Tuning a nanobody against a Dickeya DUF6678 family protein

The target, a DUF6678 family protein from Dickeya or possibly one domain of it: MNNTKWNEIRQVMVNMPSPPLWKTTALNGYESAPDGEWFYHFNEGGYSDIQYLDVLTNSPEQHAVIGKILSAIHLPGVETPTGYRIFGYADSASSISYL

The starting binder, a 116-residue nanobody: EVQLVESGGGLVQAGGSLGLSCSASGLISEILIMGWYRQAPGKQREFVARIFGNGYTSYADTVKGRFTISRDNAKNTVYLQMNSLKPEDTAVYYCSSLLFTGDYYWGQGTLVTVSS

Structure prediction before any mutation:
């Protein structure tokens, strides 16, 4: 996923009244702790090492709202039991799932 | 609820330019994203451009370098400047807004016809 799409996610979350928590898994397998800070922390160090981003929703209402928003900006990802997973890199070029 | 009214559509020759505007009213303080989509006859509606609350913009690849989205916050109006128009840009152009609630609102559309 290119930097423009990562920046779209960041801008959405920064401007929300009550944004969800997030965590990333890096290409080397490092997992961040859950974080609520999208302006500085999410942008820190760039986006190139992100294998995937987990957007963590904490209620059915937040889950529904976040799903609509992420679908609107057309991101490669899947719905998960705890929120949404956004792919930085695809496992297979022929098997890209979009929200 | 948000109401969106587009204007500026019309007939223009290939290579020409046209500016669209979209006036927003209602619950405008809840708007997260404003944007433009278009739908040609027999085709699905496609994304053209969007602008975020902080002024960040993004474009479909097919219009990059030719179209510019901008906003006047004082007038609650979003603009689409279309340059170097091609016949394949012929479509009904729809203004959209996405609210913090996840709700989407659409204008009635404005027809742009690009003649060769």
């Amino acid at each position: 996923m290119n930097n423009t799409k990562w920046n779209e996610i960041r801008q959405v979350m920064v401007n929300m009244p009550s944004p969800p928590l997030w965590k990333t898994t890096a290409l080397n397998g490092y997992e961040s702790a859950p974080d609520g800070e999208w302006f500085y922390h999410f942008n820190e160090g760039g986006y190139s090492d992100i294998q995937y981003l987990d957007v963590l929703t904490n209620s059915p209402e937040q889950h529904a709202v976040i799903g609509k928003i992420l679908s609107a900006i057309h991101l490669p990802g899947v719905e998960t039991p705890t929120g949404y997973r956004i792919f930085g890199y695809a496992d297979s070029a022929s098997s890209i799932s979009y929200l | 609820e948000v109401q969106l009214v587009e204007s500026g559509g019309g007939l223009v020759q290939a290579g020409g330019s046209l500016g669209l505007s979209c006036s927003a009213s209602g619950l405008i303080s809840e708007i997260l994203i404003m944007g433009w989509y278009r739908q040609a006859p027999g085709k699905q509606r496609e994304f053209v451009a969007r602008i975020f609350g902080n002024g960040y913009t993004s474009y479909a690849d097919t219009v990059k370098g030719r179209f510019t989205i901008s906003r006047d916050n004082a007038k609650n109006t979003v603009y689409l400047q279309m340059n170097s128009l091609k016949p394949e840009d012929t479509a009904v152009y729809y203004c959209s807004s996405l609210l913090f609630t996840g709700d989407y609102y659409w204008g009635q559309g404005t027809l742009v016809t690009v003649s060769s």

The target site is mostly helical. One stretch runs from Thr4 to Asn15, followed by Met16 and Pro17 in a loop, and another from Val65 to Ile73. Numbering is sequential along each chain, with no antibody scheme. The structures here are models, so every effect on binding is a prediction too.

The starting design is the first running best. What happens with Y56F, in CDR2?

Prediction: it ranks about level. Binder Tyr56 lies against target Asn7 and Gln11, and phenylalanine keeps both while reaching Thr4. The hydroxyl seems dispensable, but the mutation is not kept.

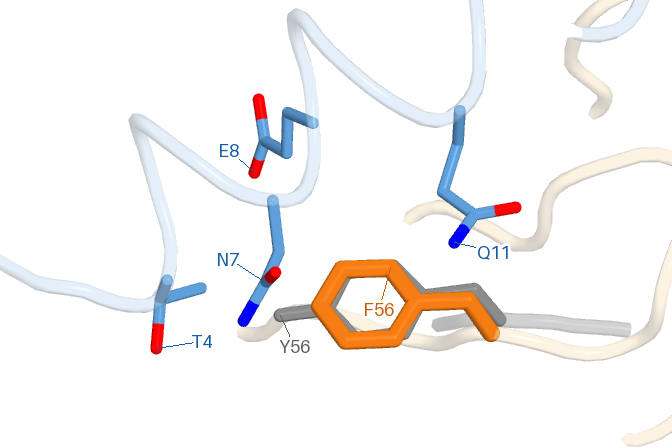
Y56F near target Thr4, Asn7, Glu8 and Gln11, with the old side chain gray, the new one orange and target residues blue. These views use one predicted model apiece and draw its polar contacts as dashes; a bond that most other predictions lack is treated as absent in the text.

What about adding a hydroxyl elsewhere in CDR2, with F52Y?

Prediction: the design ranks lower. Binder Phe52 nestles against target Glu8, Gln11 and Val12, whereas the tyrosine variant cannot be placed reliably. The spot may have no room for an extra polar atom.

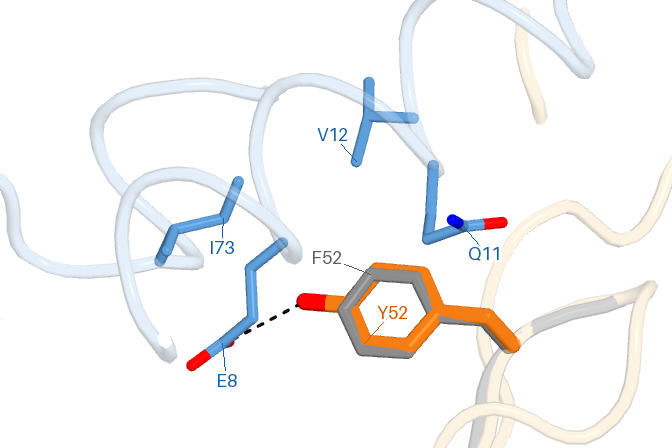
F52Y with target Glu8, Gln11, Val12 and Ile73.

How do N54H and S58Y fare together in CDR2?

Prediction: a much weaker binder is expected. Binder Asn54 hydrogen-bonds to target Gln11, and binder Ser58 to target Glu8. Rings could spoil these short polar links, but the variant's placement is uncertain and neither mutation can be singled out.

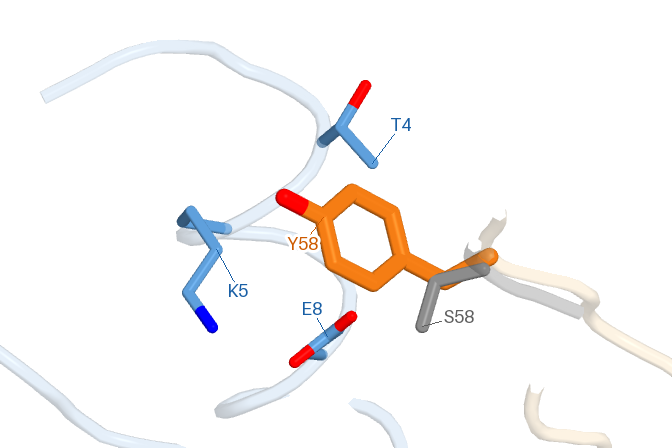
S58Y with target Thr4, Lys5 and Glu8.

What does F100H do in CDR3?

Prediction: the ranking hardly moves. Histidine rests on target Pro17 just as phenylalanine does, so this contact appears to accept a more polar ring. The running best stands.

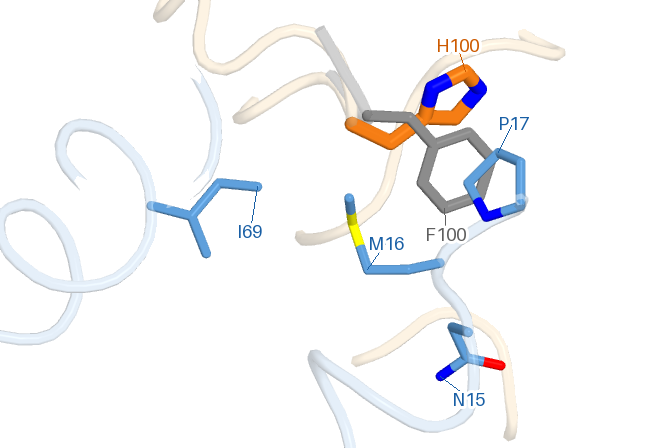
F100H with target Asn15, Met16, Pro17 and Ile69.

And Y56W combined with S58T?

Prediction: there is no real change in rank. Binder Trp56 adds target Glu8 to its contacts with Asn7 and Gln11, while Thr58 touches Glu8 without serine's hydrogen bond. The binder's Asn54 gains a backbone hydrogen bond to target Asn15, and its Phe52 loses Glu8. Gains and losses may cancel, and the pair is set aside.

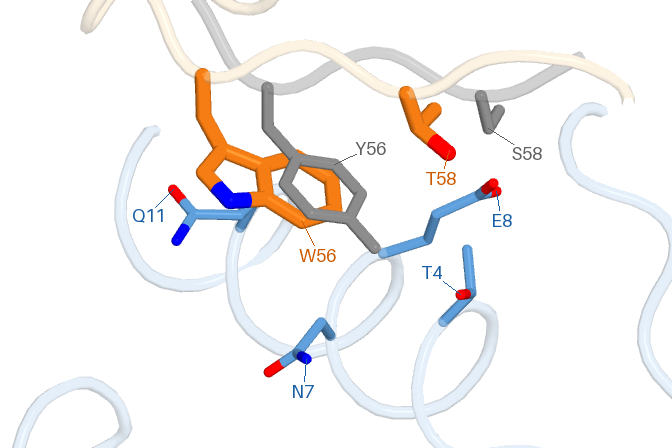
Y56W and S58T with target Thr4, Asn7, Glu8 and Gln11.

What follows from L98Q, in CDR3?

Prediction: this is expected to be a weaker binder. Binder Leu98 covers target Ile69 and Ala72, and with glutamine no dependable arrangement emerges. An amide is probably a poor partner for these nonpolar side chains.

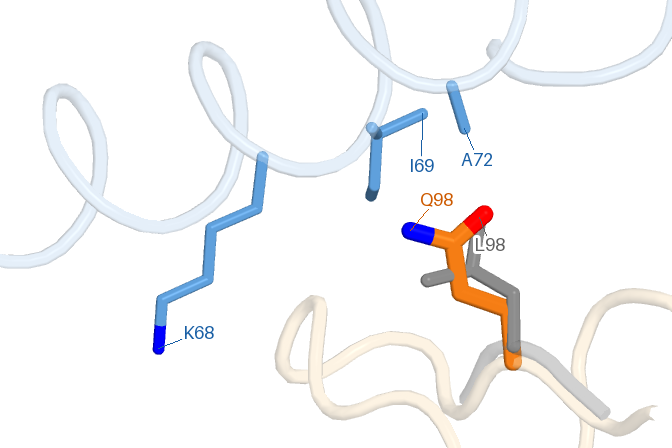
L98Q with target Lys68, Ile69 and Ala72.

How does G102Y, also in CDR3, compare?

Prediction: it ranks far lower. Binder Gly102 only grazes target Val65, Lys68 and Ile69, and tyrosine leaves the complex ill defined. The gap may be too narrow for a side chain, or the loop may need glycine's flexibility.

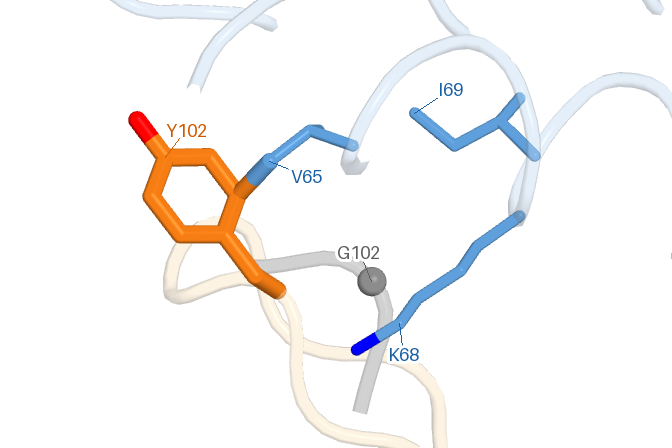
G102Y with target Val65, Lys68 and Ile69.

Suppose Y56I is paired with G102D?

Prediction: the pair ranks much lower. No trustworthy model of the complex results. Isoleucine removes the flat ring lying on target Asn7 and Gln11, and aspartate puts a charged side chain near target Lys68 but also near nonpolar Val65 and Ile69. Either could be responsible.

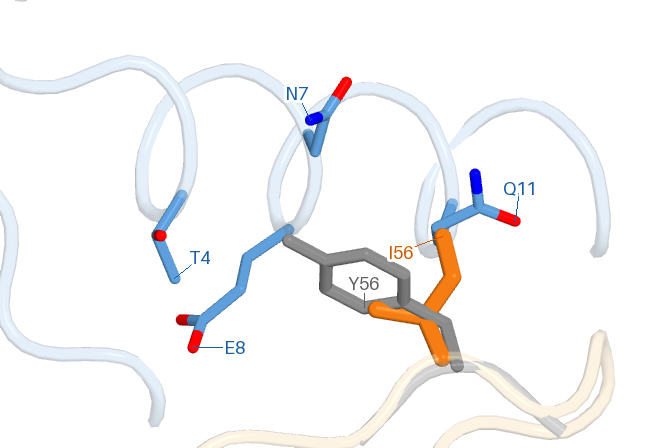
Y56I, with the variant laid onto the earlier design's pose, beside target Thr4, Asn7, Glu8 and Gln11.

What of F52H together with G102V?

Prediction: binding is expected to be far weaker. The binder's position becomes uncertain. Histidine brings polarity to the ring that meets target Val12, and valine adds a branched side chain in place of glycine. Their effects cannot be separated, though all three variants replacing Gly102 rank far lower.

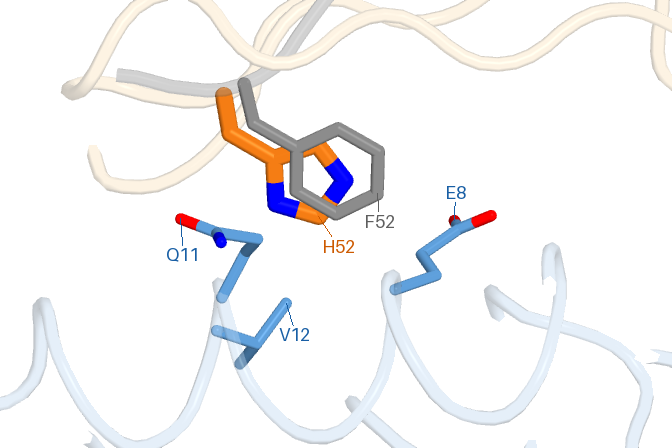
F52H with target Glu8, Gln11 and Val12.

Where do I33W in CDR1 and R50I in CDR2 leave the design?

Prediction: it lands much lower in the ranking. Binder Ile33 just brushes target Val12 and Ile73. Binder Arg50 forms a salt bridge with target Glu8 and leans on Ile73, despite the like charge of nearby Lys5. The variant has no reliable fit, perhaps through crowding by tryptophan, loss of the charge pair, or both.

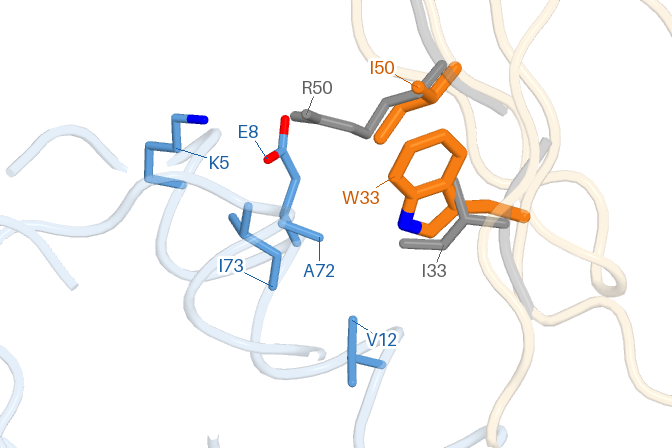
R50I and I33W with target Lys5, Glu8, Val12, Ala72 and Ile73.

What does R50N do alone?

Prediction: it ranks lower, and its placement is doubtful. Short, neutral asparagine cannot make the salt bridge to target Glu8. Arginine's reach and charge seem worth more than any repulsion from target Lys5.

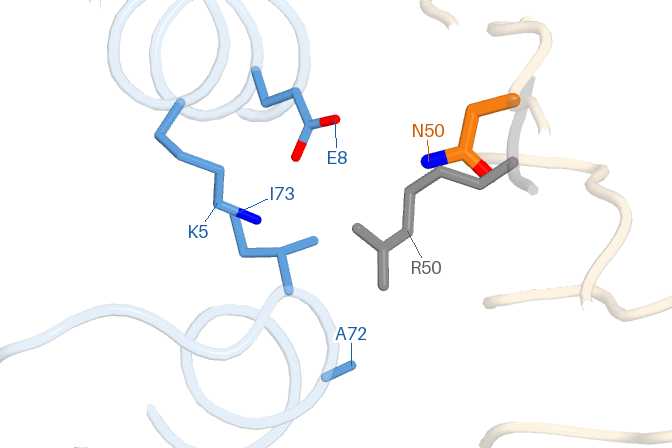
R50N with target Lys5, Glu8, Ala72 and Ile73.

What comes of G53M in CDR2 with F100L in CDR3?

Prediction: a stronger binder is expected, and it becomes the running best. Binder Gly53 scarcely meets target Asn15, whereas methionine settles against it. Leu100 trades phenylalanine's contact with target Pro17 for light touches on Asn15, Met16, Pro17, Val65 and Ile69. The binder's Arg50 also gains packing on target Glu8, and its Asn54 on Asn15. Fuller coverage of the helix may explain the gain, but the credit belongs to the pair.

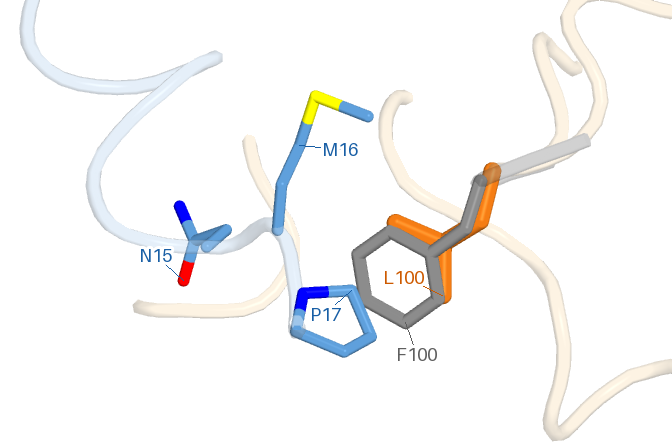
F100L with target Asn15, Met16 and Pro17.

How does the new running best respond to D103R, in CDR3?

Prediction: it ranks far lower. Binder Asp103 makes a salt bridge with target Lys68, and the arginine variant finds no convincing position. Reversing the charge probably turns attraction into repulsion.

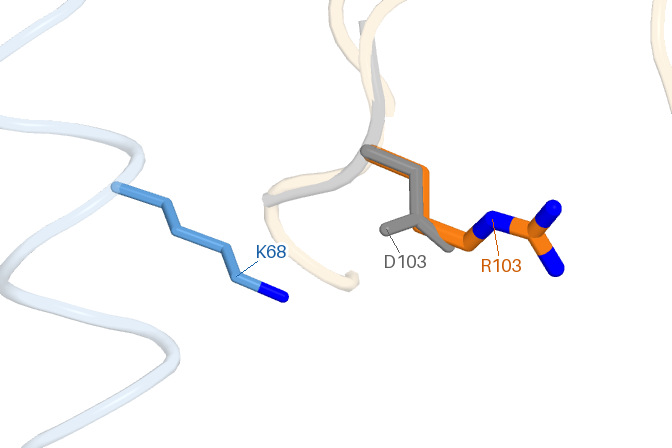
D103R with target Lys68.

What about Y56W by itself?

Prediction: it ranks higher and is carried forward. The broader ring keeps target Asn7 and Gln11 and extends onto Glu8, plausibly burying more surface. The earlier, neutral result with tryptophan included S58T and lacked G53M and F100L, so either difference could account for the contrast.

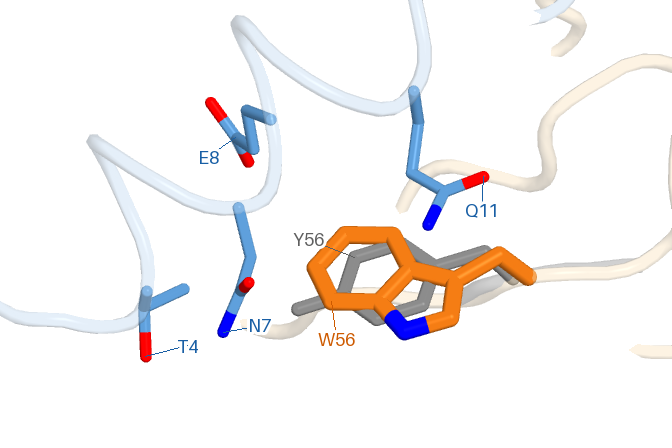
Y56W with target Thr4, Asn7, Glu8 and Gln11.

And Y104L, in CDR3?

Prediction: this is expected to be a stronger binder, and it takes over as the running best. Binder Tyr104 rests on target Ala72, while leucine has no consistent contact with the target. The contacts do not explain the improvement.

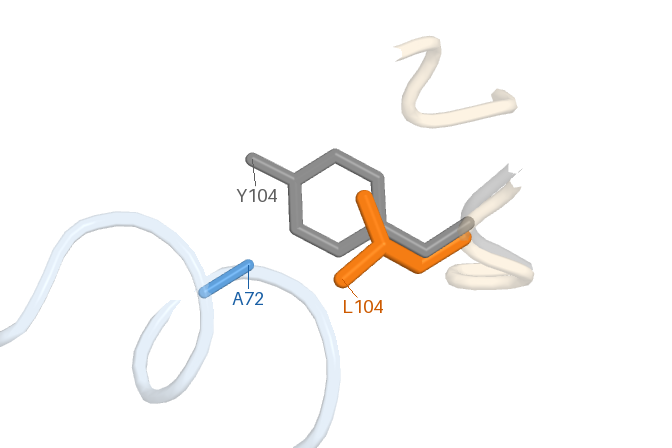
Y104L with target Ala72.

What happens with F52L?

Prediction: the design ranks much lower. Leucine holds target Gln11 and Val12 but loses Glu8. Binder Ser58 also loses its hydrogen bond and packing with Glu8, and binder Leu32 slips off Val12, although Leu100 gains target Pro17. The phenyl ring seems to help seat its neighbors.

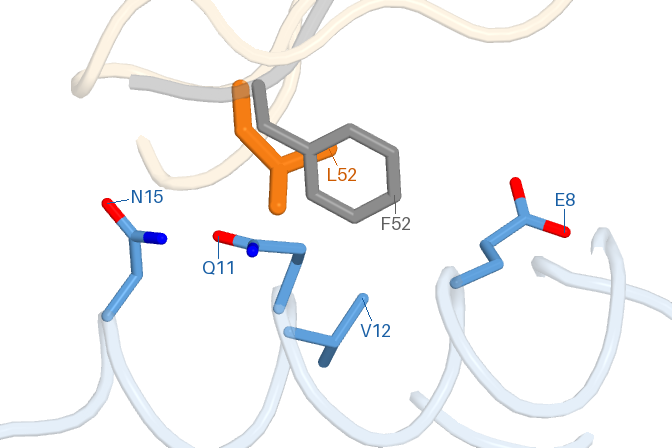
F52L with target Glu8, Gln11, Val12 and Asn15.

How does L98A fare?

Prediction: a far weaker binder is expected. Alanine gives up leucine's hold on target Ile69 and Ala72. Binder Leu32 also loses target Val12, and binder Leu100 loses target Met16. Taken with L98Q, this suggests the position needs both bulk and nonpolar character.

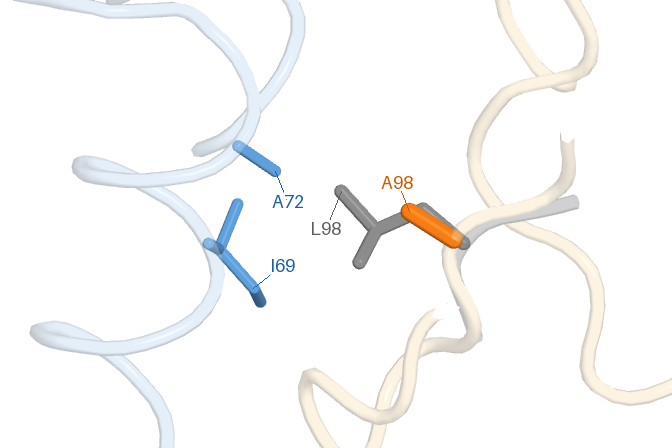
L98A with target Ile69 and Ala72.

What does F52W bring?

Prediction: it ranks far lower. Tryptophan touches target Glu8 and Gln11 but misses Val12. The binder also loses the packing of Leu32 on Val12, Arg50 on Glu8 and Leu100 on Met16. Since smaller, larger and more polar replacements all fall behind, phenylalanine appears closely matched to this spot.

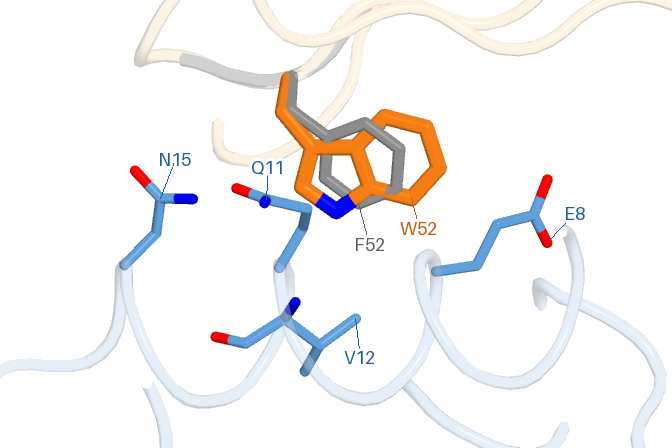
F52W with target Glu8, Gln11, Val12 and Asn15.

And L32S, in CDR1?

Prediction: it ranks much lower. Binder Leu32 spans both helical stretches, touching target Val12, Asn15 and Ile69. With serine the complex cannot be modeled with confidence, probably because a small polar side chain leaves that largely greasy patch unfilled.

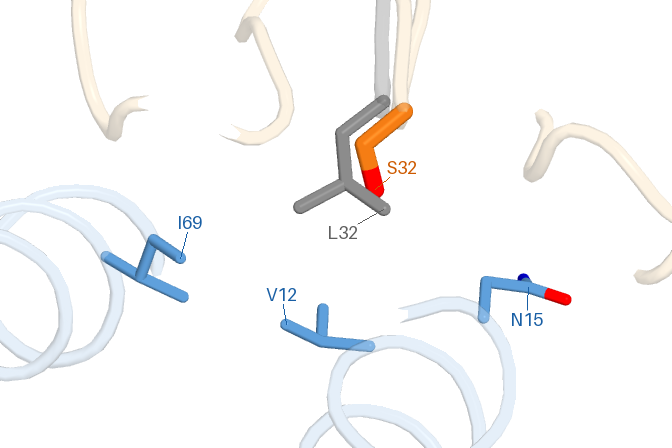
L32S with target Val12, Asn15 and Ile69.

The overall best carries G53M, Y56W, F100L and Y104L, ranks far higher than the start and has a confidently predicted interface: EVQLVESGGGLVQAGGSLGLSCSASGLISEILIMGWYRQAPGKQREFVARIFMNGWTSYADTVKGRFTISRDNAKNTVYLQMNSLKPEDTAVYYCSSLLLTGDLYWGQGTLVTVSS

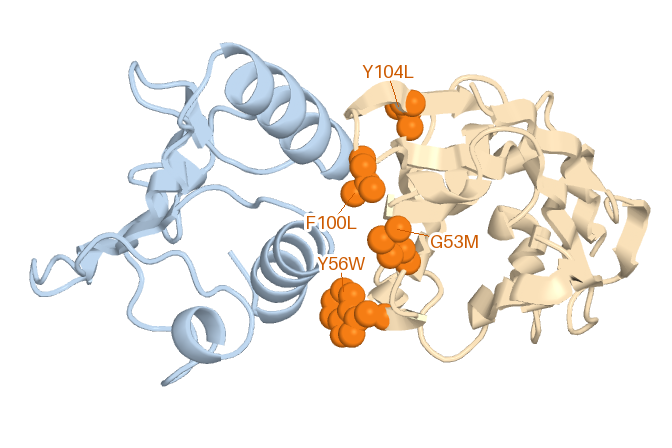
The whole final complex, with the target pale blue, the binder pale orange and the side chains that differ from the start as orange spheres.

What, then, does this target want? The predictions favor a closely fitted nonpolar center: binder Leu32 and Phe52 on target Val12, and binder Leu98 on target Ile69 and Ala72. Around it they favor complementary charges, with binder Arg50 facing target Glu8 and binder Asp103 facing target Lys68. The best design also keeps small hydrogen-bonding residues, Asn54 for target Gln11 and Ser58 for target Glu8, though neither is tested alone.

The predicted gains come from a broad aromatic at binder position 56 over target Asn7, Glu8 and Gln11, from the pairing of Met53 and Leu100 by target Asn15 and Met16, and, for unclear reasons, from leucine at 104. The models argue against replacing the binder's Phe52, shrinking its Leu32 or Leu98 or making them polar, removing or reversing the salt-bridge charges, and putting a side chain on its Gly102.